The target was an aminoglycoside phosphotransferase domain-containing protein from Dothideomycetes.

Target sequence: MTCIPGKTWHEGARGRFEQTRVTTVRSLARILSKGYIGDSSEPVVDGNLRPHLELLLSSEDDQIRRFHDVGRDLFSKLDRLKILPLFVSHFDLNDVNIMVDDNCEVSGIVDWELSTPLPFGMGFCRIHTLAGEFSEKKFHMPPQFEDAEKGFWQEIWDGIPRNVRELFQANPEVVQTAVTLGTLLNAFQLDEGKVGPYNPVVVEALPKLLSYRIPLIRRSDPPYSE

Starting nanobody, numbered sequentially along the chain: QVQLQESGGGLVQPGGSLRLSCAASGSTSSIFIMGWYRQAPGKQREQVATITSGGNTKYADSVKGRFTISRDNAKNTVYLQMNSLKPEDTAVYYCNALYYVGAFKAKKSWGQGTQVTVSS

Backbone model:
Amino acid sequence: MTCIPGKTWHEGARGRFEQTRVTTVRSLARILSKGYIGDSSEPVVDGNLRPHLELLLSSEDDQIRRFHDVGRDLFSKLDRLKILPLFVSHFDLNDVNIMVDDNCEVSGIVDWELSTPLPFGMGFCRIHTLAGEFSEKKFHMPPQFEDAEKGFWQEIWDGIPRNVRELFQANPEVVQTAVTLGTLLNAFQLDEGKVGPYNPVVVEALPKLLSYRIPLIRRSDPPYSE
Amino acid sequence: QVQLQESGGGLVQPGGSLRLSCAASGSTSSIFIMGWYRQAPGKQREQVATITSGGNTKYADSVKGRFTISRDNAKNTVYLQMNSLKPEDTAVYYCNALYYVGAFKAKKSWGQGTQVTVSS
Repeated sequence: MTCIPGKTWHEGARGRFEQTRVTTVRSLARILSKGYIGDSSEPVVDGNLRPHLELLLSSEDDQIRRFHDVGRDLFSKLDRLKILPLFVSHFDLNDVNIMVDDNCEVSGIVDWELSTPLPFGMGFCRIHTLAGEFSEKKFHMPPQFEDAEKGFWQEIWDGIPRNVRELFQANPEVVQTAVTLGTLLNAFQLDEGKVGPYNPVVVEALPKLLSYRIPLIRRSDPPYSE
Repeated sequence: QVQLQESGGGLVQPGGSLRLSCAASGSTSSIFIMGWYRQAPGKQREQVATITSGGNTKYADSVKGRFTISRDNAKNTVYLQMNSLKPEDTAVYYCNALYYVGAFKAKKSWGQGTQVTVSS
């Protein structure tokens, strides 16, 4: 399968977006897996994430208040994120910010220079919408969703440093918290010290998106009856 | 918000040394990278050296071994020690800082620049 090189993933797929999904998402994961930063997460958790989440928890916006229970749970777990290494994390991964080559592999990411260092996992919060899609103002999981998600996490696993892989395997619930926090804060980004404009289609889907569980968590489904 | 003030530029002979300073003020705890860039007349601004809040450094190939970036966390100040200066190092040197204003949002601040001239 081929794409038009030098175009966004949306344009380069030439109306065959579904057929490119696994290839492009795996290629993206290989790039994201190289984003390791050797600095401590503690200053980011205390100086960036805690204030952001506090603003959400103090908001009187009815749409944000719907998520205060999830937000309070995440707030109680913030200190746990300090064990995670920092990774370069893009603010808006989607099919119009991802550039592809003729093999449908990622050749560039728009506005990559605006990325911020965040705890491992937070920068992967768009996996559900990269493996899935929005159409008709609703979130859908196309037939390729499972294969794209599996491929994404396999490439992350294979590409991250060994010490990060060991930390991830030992603490999958902490990484899950990072992904869930990333999903929430990405949906309600700040502008000028307060919650900025947000996408109502994303907010409508947000309960489903926040229910997402990474593969390491999911394979341990609760026993129904042992 | 982050404000930056450079100092230490000047005129120096080839082979000489200068030390540039950049003091940050404002929301300095939110800074995650500081760096030095330079722009010669008629050329694009280029990265010279960067340092993360954790102390990790990167250098342009043209200055490796001659320039050293460092920081003083207590003073919120970064330095560029420039040794073995060459005429091609002549430029306006700008300090910049990347700082976060939310989990997924960063901003850049630039200083006003300081002139370095390497000439006999």

All structures, and all effects of changes on binding, were computed rather than measured.

The first mutant carried L98P in the binder's CDR3, where Leu98 had only grazed target Glu113. After this change, the binder showed a predicted loss in affinity relative to the starting design, which remained the template (the best design so far, on which each mutant was built). No reliable bound arrangement emerged. With so little contact to lose, the likely cause was proline itself, which restricts the backbone and may have distorted the base of the loop.

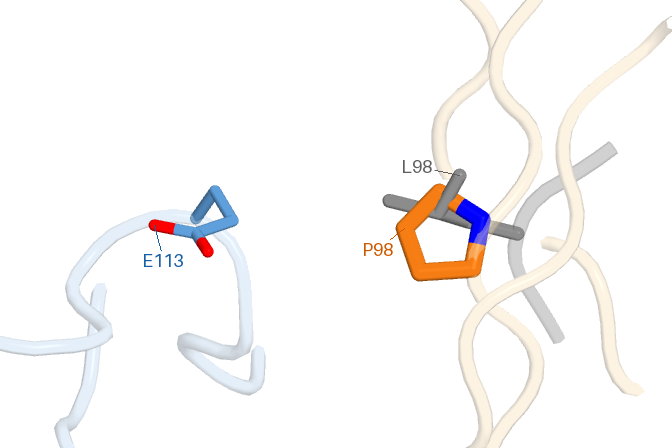
L98P is shown beside target Glu113, with the old side chain gray, the new one orange and the target blue. The close-ups each come from a single predicted structure, whose polar contacts are dashed; a bond that most other predictions lack is treated as absent in the text.

T52K replaced a CDR2 threonine that hydrogen-bonded to target Asp39. For this mutant, the computed affinity declined, and the template was kept. The binder could not be placed with confidence. Although lysine can pair with aspartate, its long side chain may not have fitted where the short threonine did.

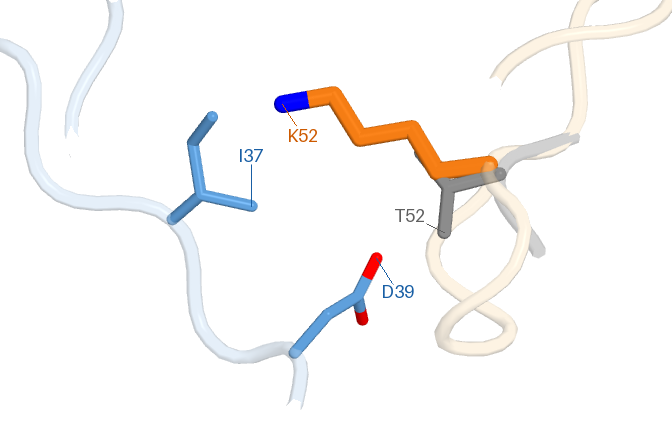
T52K is laid onto the template's pose, with target Ile37 and Asp39.

F104M+K107H altered CDR3. Binder Phe104 had nestled among target Phe91, Leu118, Met122, Cys125, Gly182, Leu185 and Asn186, while binder Lys107 formed a salt bridge with target Glu192. Introduced together, the changes compromised the predicted affinity and were dropped. The modelled complex was too uncertain to read. Methionine may have filled the largely hydrophobic pocket less well than a ring, and a mostly neutral histidine would be a poor salt-bridge partner, but the two effects could not be separated.

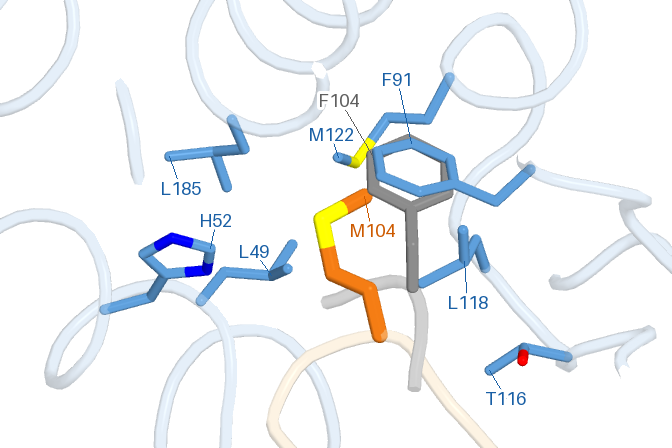
F104M is shown among target Leu49, His52, Phe91, Thr116, Leu118, Met122 and Leu185.

L98K returned to the CDR3 leucine at the edge of target Glu113. It left the binder, by prediction, neither tighter nor looser than the template, so Leu98 stayed. Lys98 also just brushed Glu113, with no salt bridge. Tolerance of so different a side chain suggested that the trouble with proline had lain in the backbone.

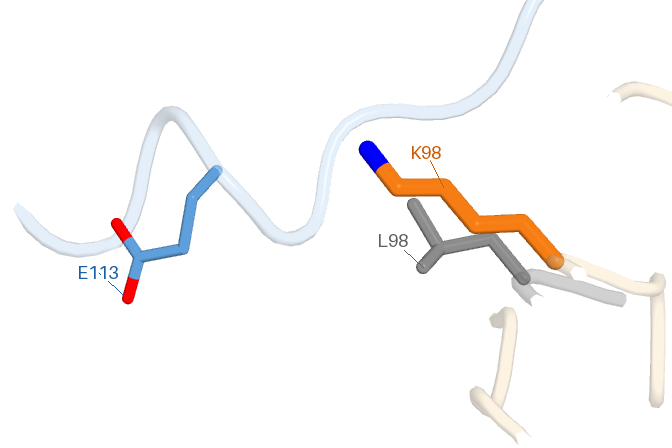
L98K is shown beside target Glu113.

S30R changed a CDR1 serine that had no lasting contact with the target. After it, the binder showed a predicted gain in affinity, and this mutant became the template. Arg30 lightly touched target Gly47, and binder Phe104 added packing against target Gln189. Meanwhile, hydrogen bonds were lost from binder Thr52 and Asn56 to target Asp39, and from binder Tyr100 to the backbone of target Pro43. The longer side chain may have shifted how the binder sat, but these contacts did not clearly explain the gain.

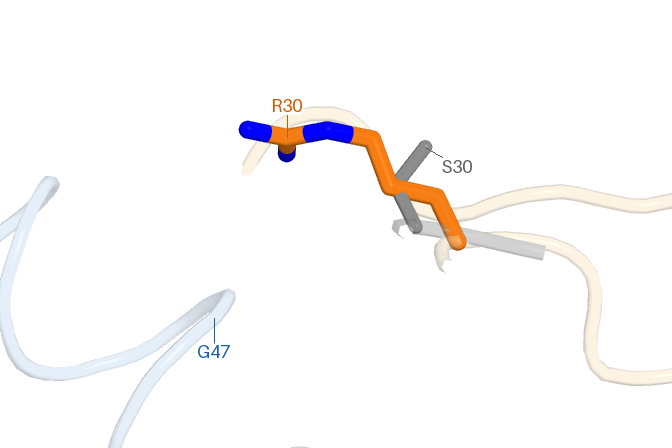
S30R is shown near target Gly47.

F32L+A106G involved two loops. In CDR1, Phe32 had rested against target Ser115, Thr116 and Pro117; in CDR3, Ala106 had skimmed target Leu114 and Thr116. The computed affinity of this mutant fell sharply, and neither change was kept. No dependable binding geometry was found. Leucine may have failed to replace the flat aromatic face, or glycine may have made CDR3 too flexible, but neither change was tested alone.

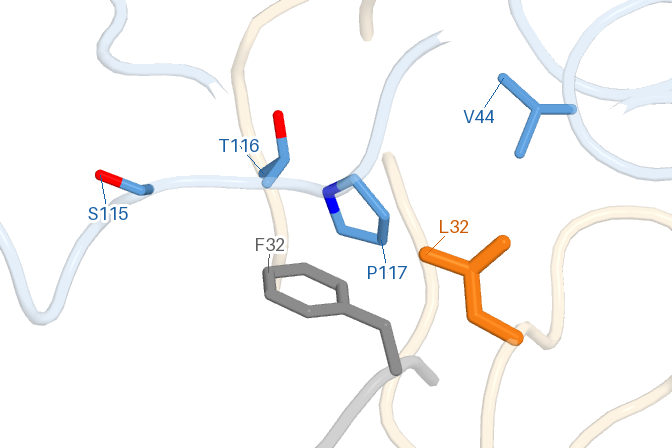
F32L is shown with target Val44, Ser115, Thr116 and Pro117.

S53I replaced a CDR2 serine that hydrogen-bonded to target Asp39. Introduced into the Arg30 template, it weakened predicted binding, and the mutant was set aside. Ile53 made only glancing contact with Asp39. In this setting, a polar bond had apparently been given up without useful packing in return.

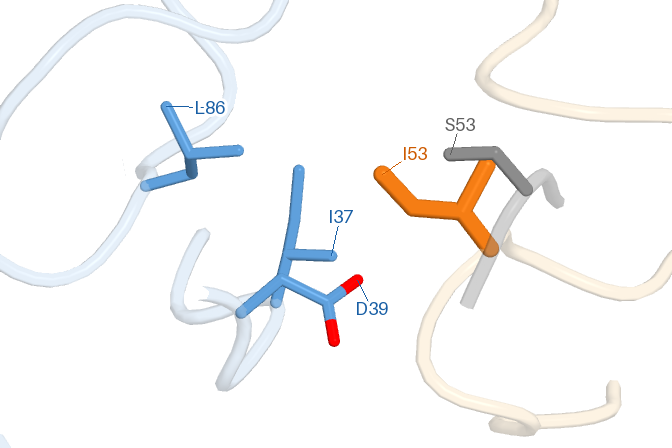
S53I is shown with target Ile37, Asp39 and Leu86.

G55D put an acidic side chain on a CDR2 glycine that made no consistent target contact. The binder was predicted to be about as tight as the template, which kept Gly55. Asp55 did not engage the target either, so the added charge probably lay too far away to matter.

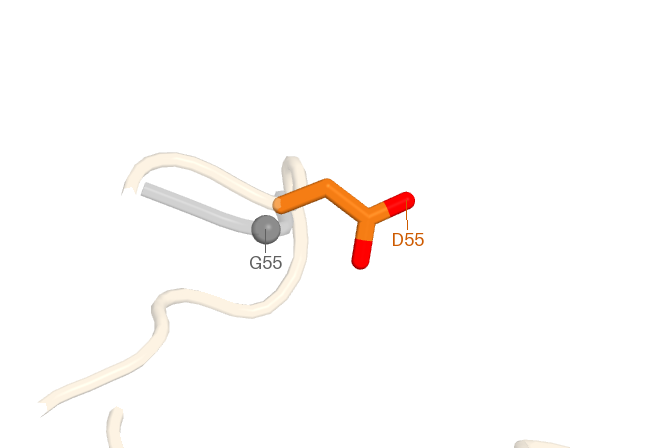
G55D is shown with no target residue close enough to be drawn.

R30L+S53I changed both the CDR1 arginine that grazed target Gly47 and the CDR2 serine bonded to target Asp39. After these changes, the binder showed a computed gain in affinity and became the new template. Leu30 packed against target Pro43, Val44 and Gly47, and Ile53 joined it on Pro43. Binder Phe32 gained target Asp39, Val44 and Leu86 while leaving Thr116, and binder Phe104 lost target Gln189.

The nonpolar side chains seemed to form a shared patch against the target helix bearing Pro43 and Val44. Since S53I alone had been unfavorable, Leu30 either outweighed its cost or gave Ile53 a setting in which it could pack. Without a mutant carrying only R30L, both readings remained possible.

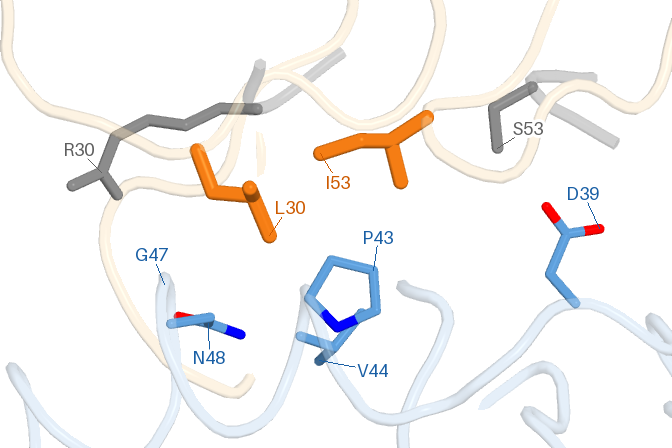
R30L+S53I is shown with target Asp39, Pro43, Val44, Gly47 and Asn48.

T52A shortened the CDR2 threonine, which in this template both hydrogen-bonded to target Asp39 and packed against it. For this mutant, the predicted affinity dropped steeply, so Thr52 was retained. Ala52 scarcely reached Asp39, and binder Phe32 lost its packing on target Asp39, Val44 and Leu86. Taken with T52K, this suggested that the site needed a compact hydrogen-bonding residue, which also helped to keep CDR1 seated.

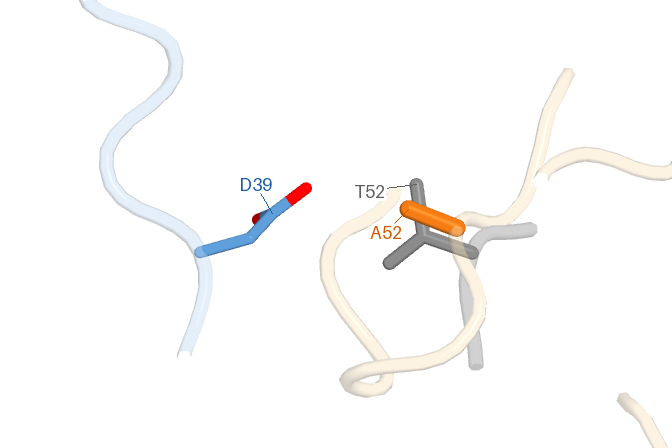
T52A is shown beside target Asp39.

Y100R replaced a CDR3 tyrosine that now lay against target Val44, Asn48, Thr116 and Pro117 and hydrogen-bonded to the backbone of Pro117. Introduced into the binder, it severely compromised the modelled affinity and was discarded. The mutant had no trustworthy placement on the target. A charged, flexible side chain was probably costly to bury against this uncharged surface.

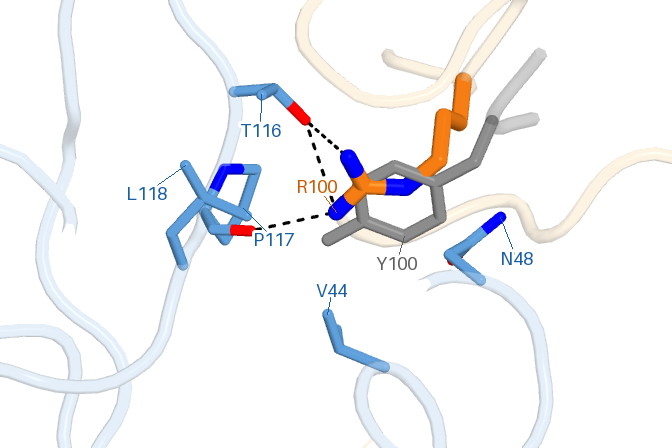
Y100R is shown with target Val44, Asn48, Thr116, Pro117 and Leu118.

Y100F removed only the hydroxyl from the same tyrosine, the group able to bond to the backbone of target Pro117. It was predicted to make a looser binder than the template, which stayed in place. Phe100 still met target Asn48, Thr116 and Pro117 but lacked the hydrogen bond and the Val44 contact, and binder Ala103 no longer packed against target His52. The mutant may have borne the cost of fitting a bulky ring without the polar bond that had offset it.

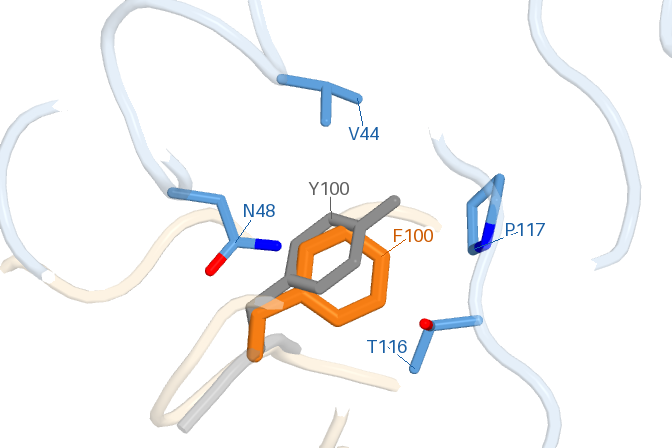
Y100F is shown with target Val44, Asn48, Thr116 and Pro117.

Y100L exchanged that tyrosine, with its contacts to target Val44, Asn48, Thr116 and Pro117, for a smaller, branched side chain. After this change, the binder showed a predicted gain in affinity and took over as the template. Leu100 packed against just Asn48 and Pro117. Binder Leu30 lost target Gly47, and binder Ala103 lost both its backbone hydrogen bond to target Asn48 and its packing on target His52. These losses did not account for the gain. Perhaps leucine fitted the uncharged surface more easily than a rigid ring, making the tyrosine's hydrogen bond dispensable.

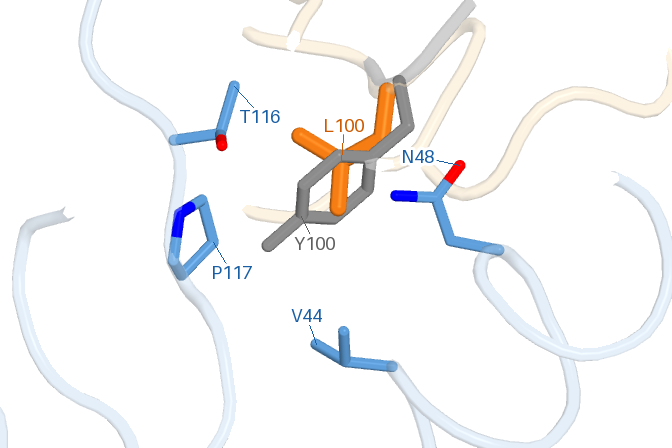
Y100L is shown with target Val44, Asn48, Thr116 and Pro117.

L30N placed a polar amide in CDR1 where leucine had leaned on target Val44. For this mutant, the computed affinity declined greatly, and Leu30 was kept. Asn30 only brushed target Gly47 and Asn48. Binder Leu100 picked up target Thr116, while binder Asn56 stopped packing against target Asp39. Because asparagine is not much smaller than leucine, the loss pointed to a need for nonpolar contact with Val44.

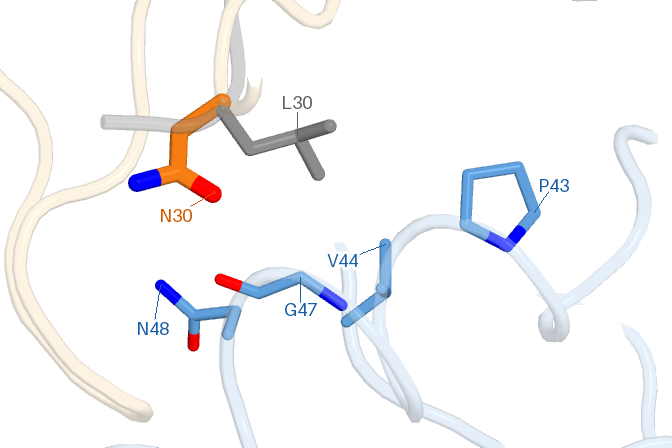
L30N is shown with target Pro43, Val44, Gly47 and Asn48.

The best design overall carried S30L+S53I+Y100L relative to the start. It was predicted to bind far better than the starting nanobody, and its interface was modelled with confidence.

Final sequence: QVQLQESGGGLVQPGGSLRLSCAASGSTSLIFIMGWYRQAPGKQREQVATITIGGNTKYADSVKGRFTISRDNAKNTVYLQMNSLKPEDTAVYYCNALYLVGAFKAKKSWGQGTQVTVSS

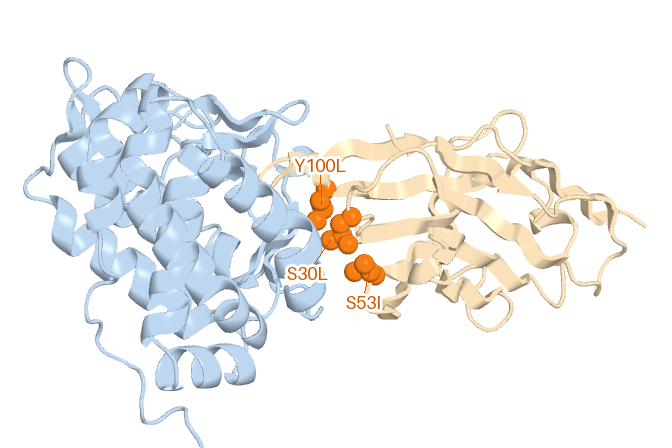
The whole final complex is shown with the target pale blue, the binder pale orange and the side chains that differ from the start as orange spheres.

Against this target, the predictions favored nonpolar side chains along the helical stretch from Pro43 to Asn48: binder Leu30 on target Val44, Ile53 on target Pro43 (when accompanied by Leu30), and a compact Leu100 on target Asn48 and Pro117. The binder's aromatic Phe32 spanned target Asp39, Val44, Leu86 and Pro117. Target Asp39 was best served by short polar partners, with hydrogen bonds from binder Thr52 and Asn56, although only Thr52 was tested.

The favored CDR3 kept backbone hydrogen bonds from Gly102 to target Asn48 and from Ala103 to target His52 and Thr116. It also kept Phe104 in the pocket around target Phe91, Leu118 and Leu185, and a salt bridge from Lys105 to target Asp191.

The predictions argued against asparagine at binder position 30, lysine or alanine at 52, proline at 98, and arginine or phenylalanine at 100. They also favored leaving Phe32 and Phe104 intact, though that evidence came only from paired changes. Charges added at the margins, as with binder Asp55 or Lys98, brought no predicted benefit.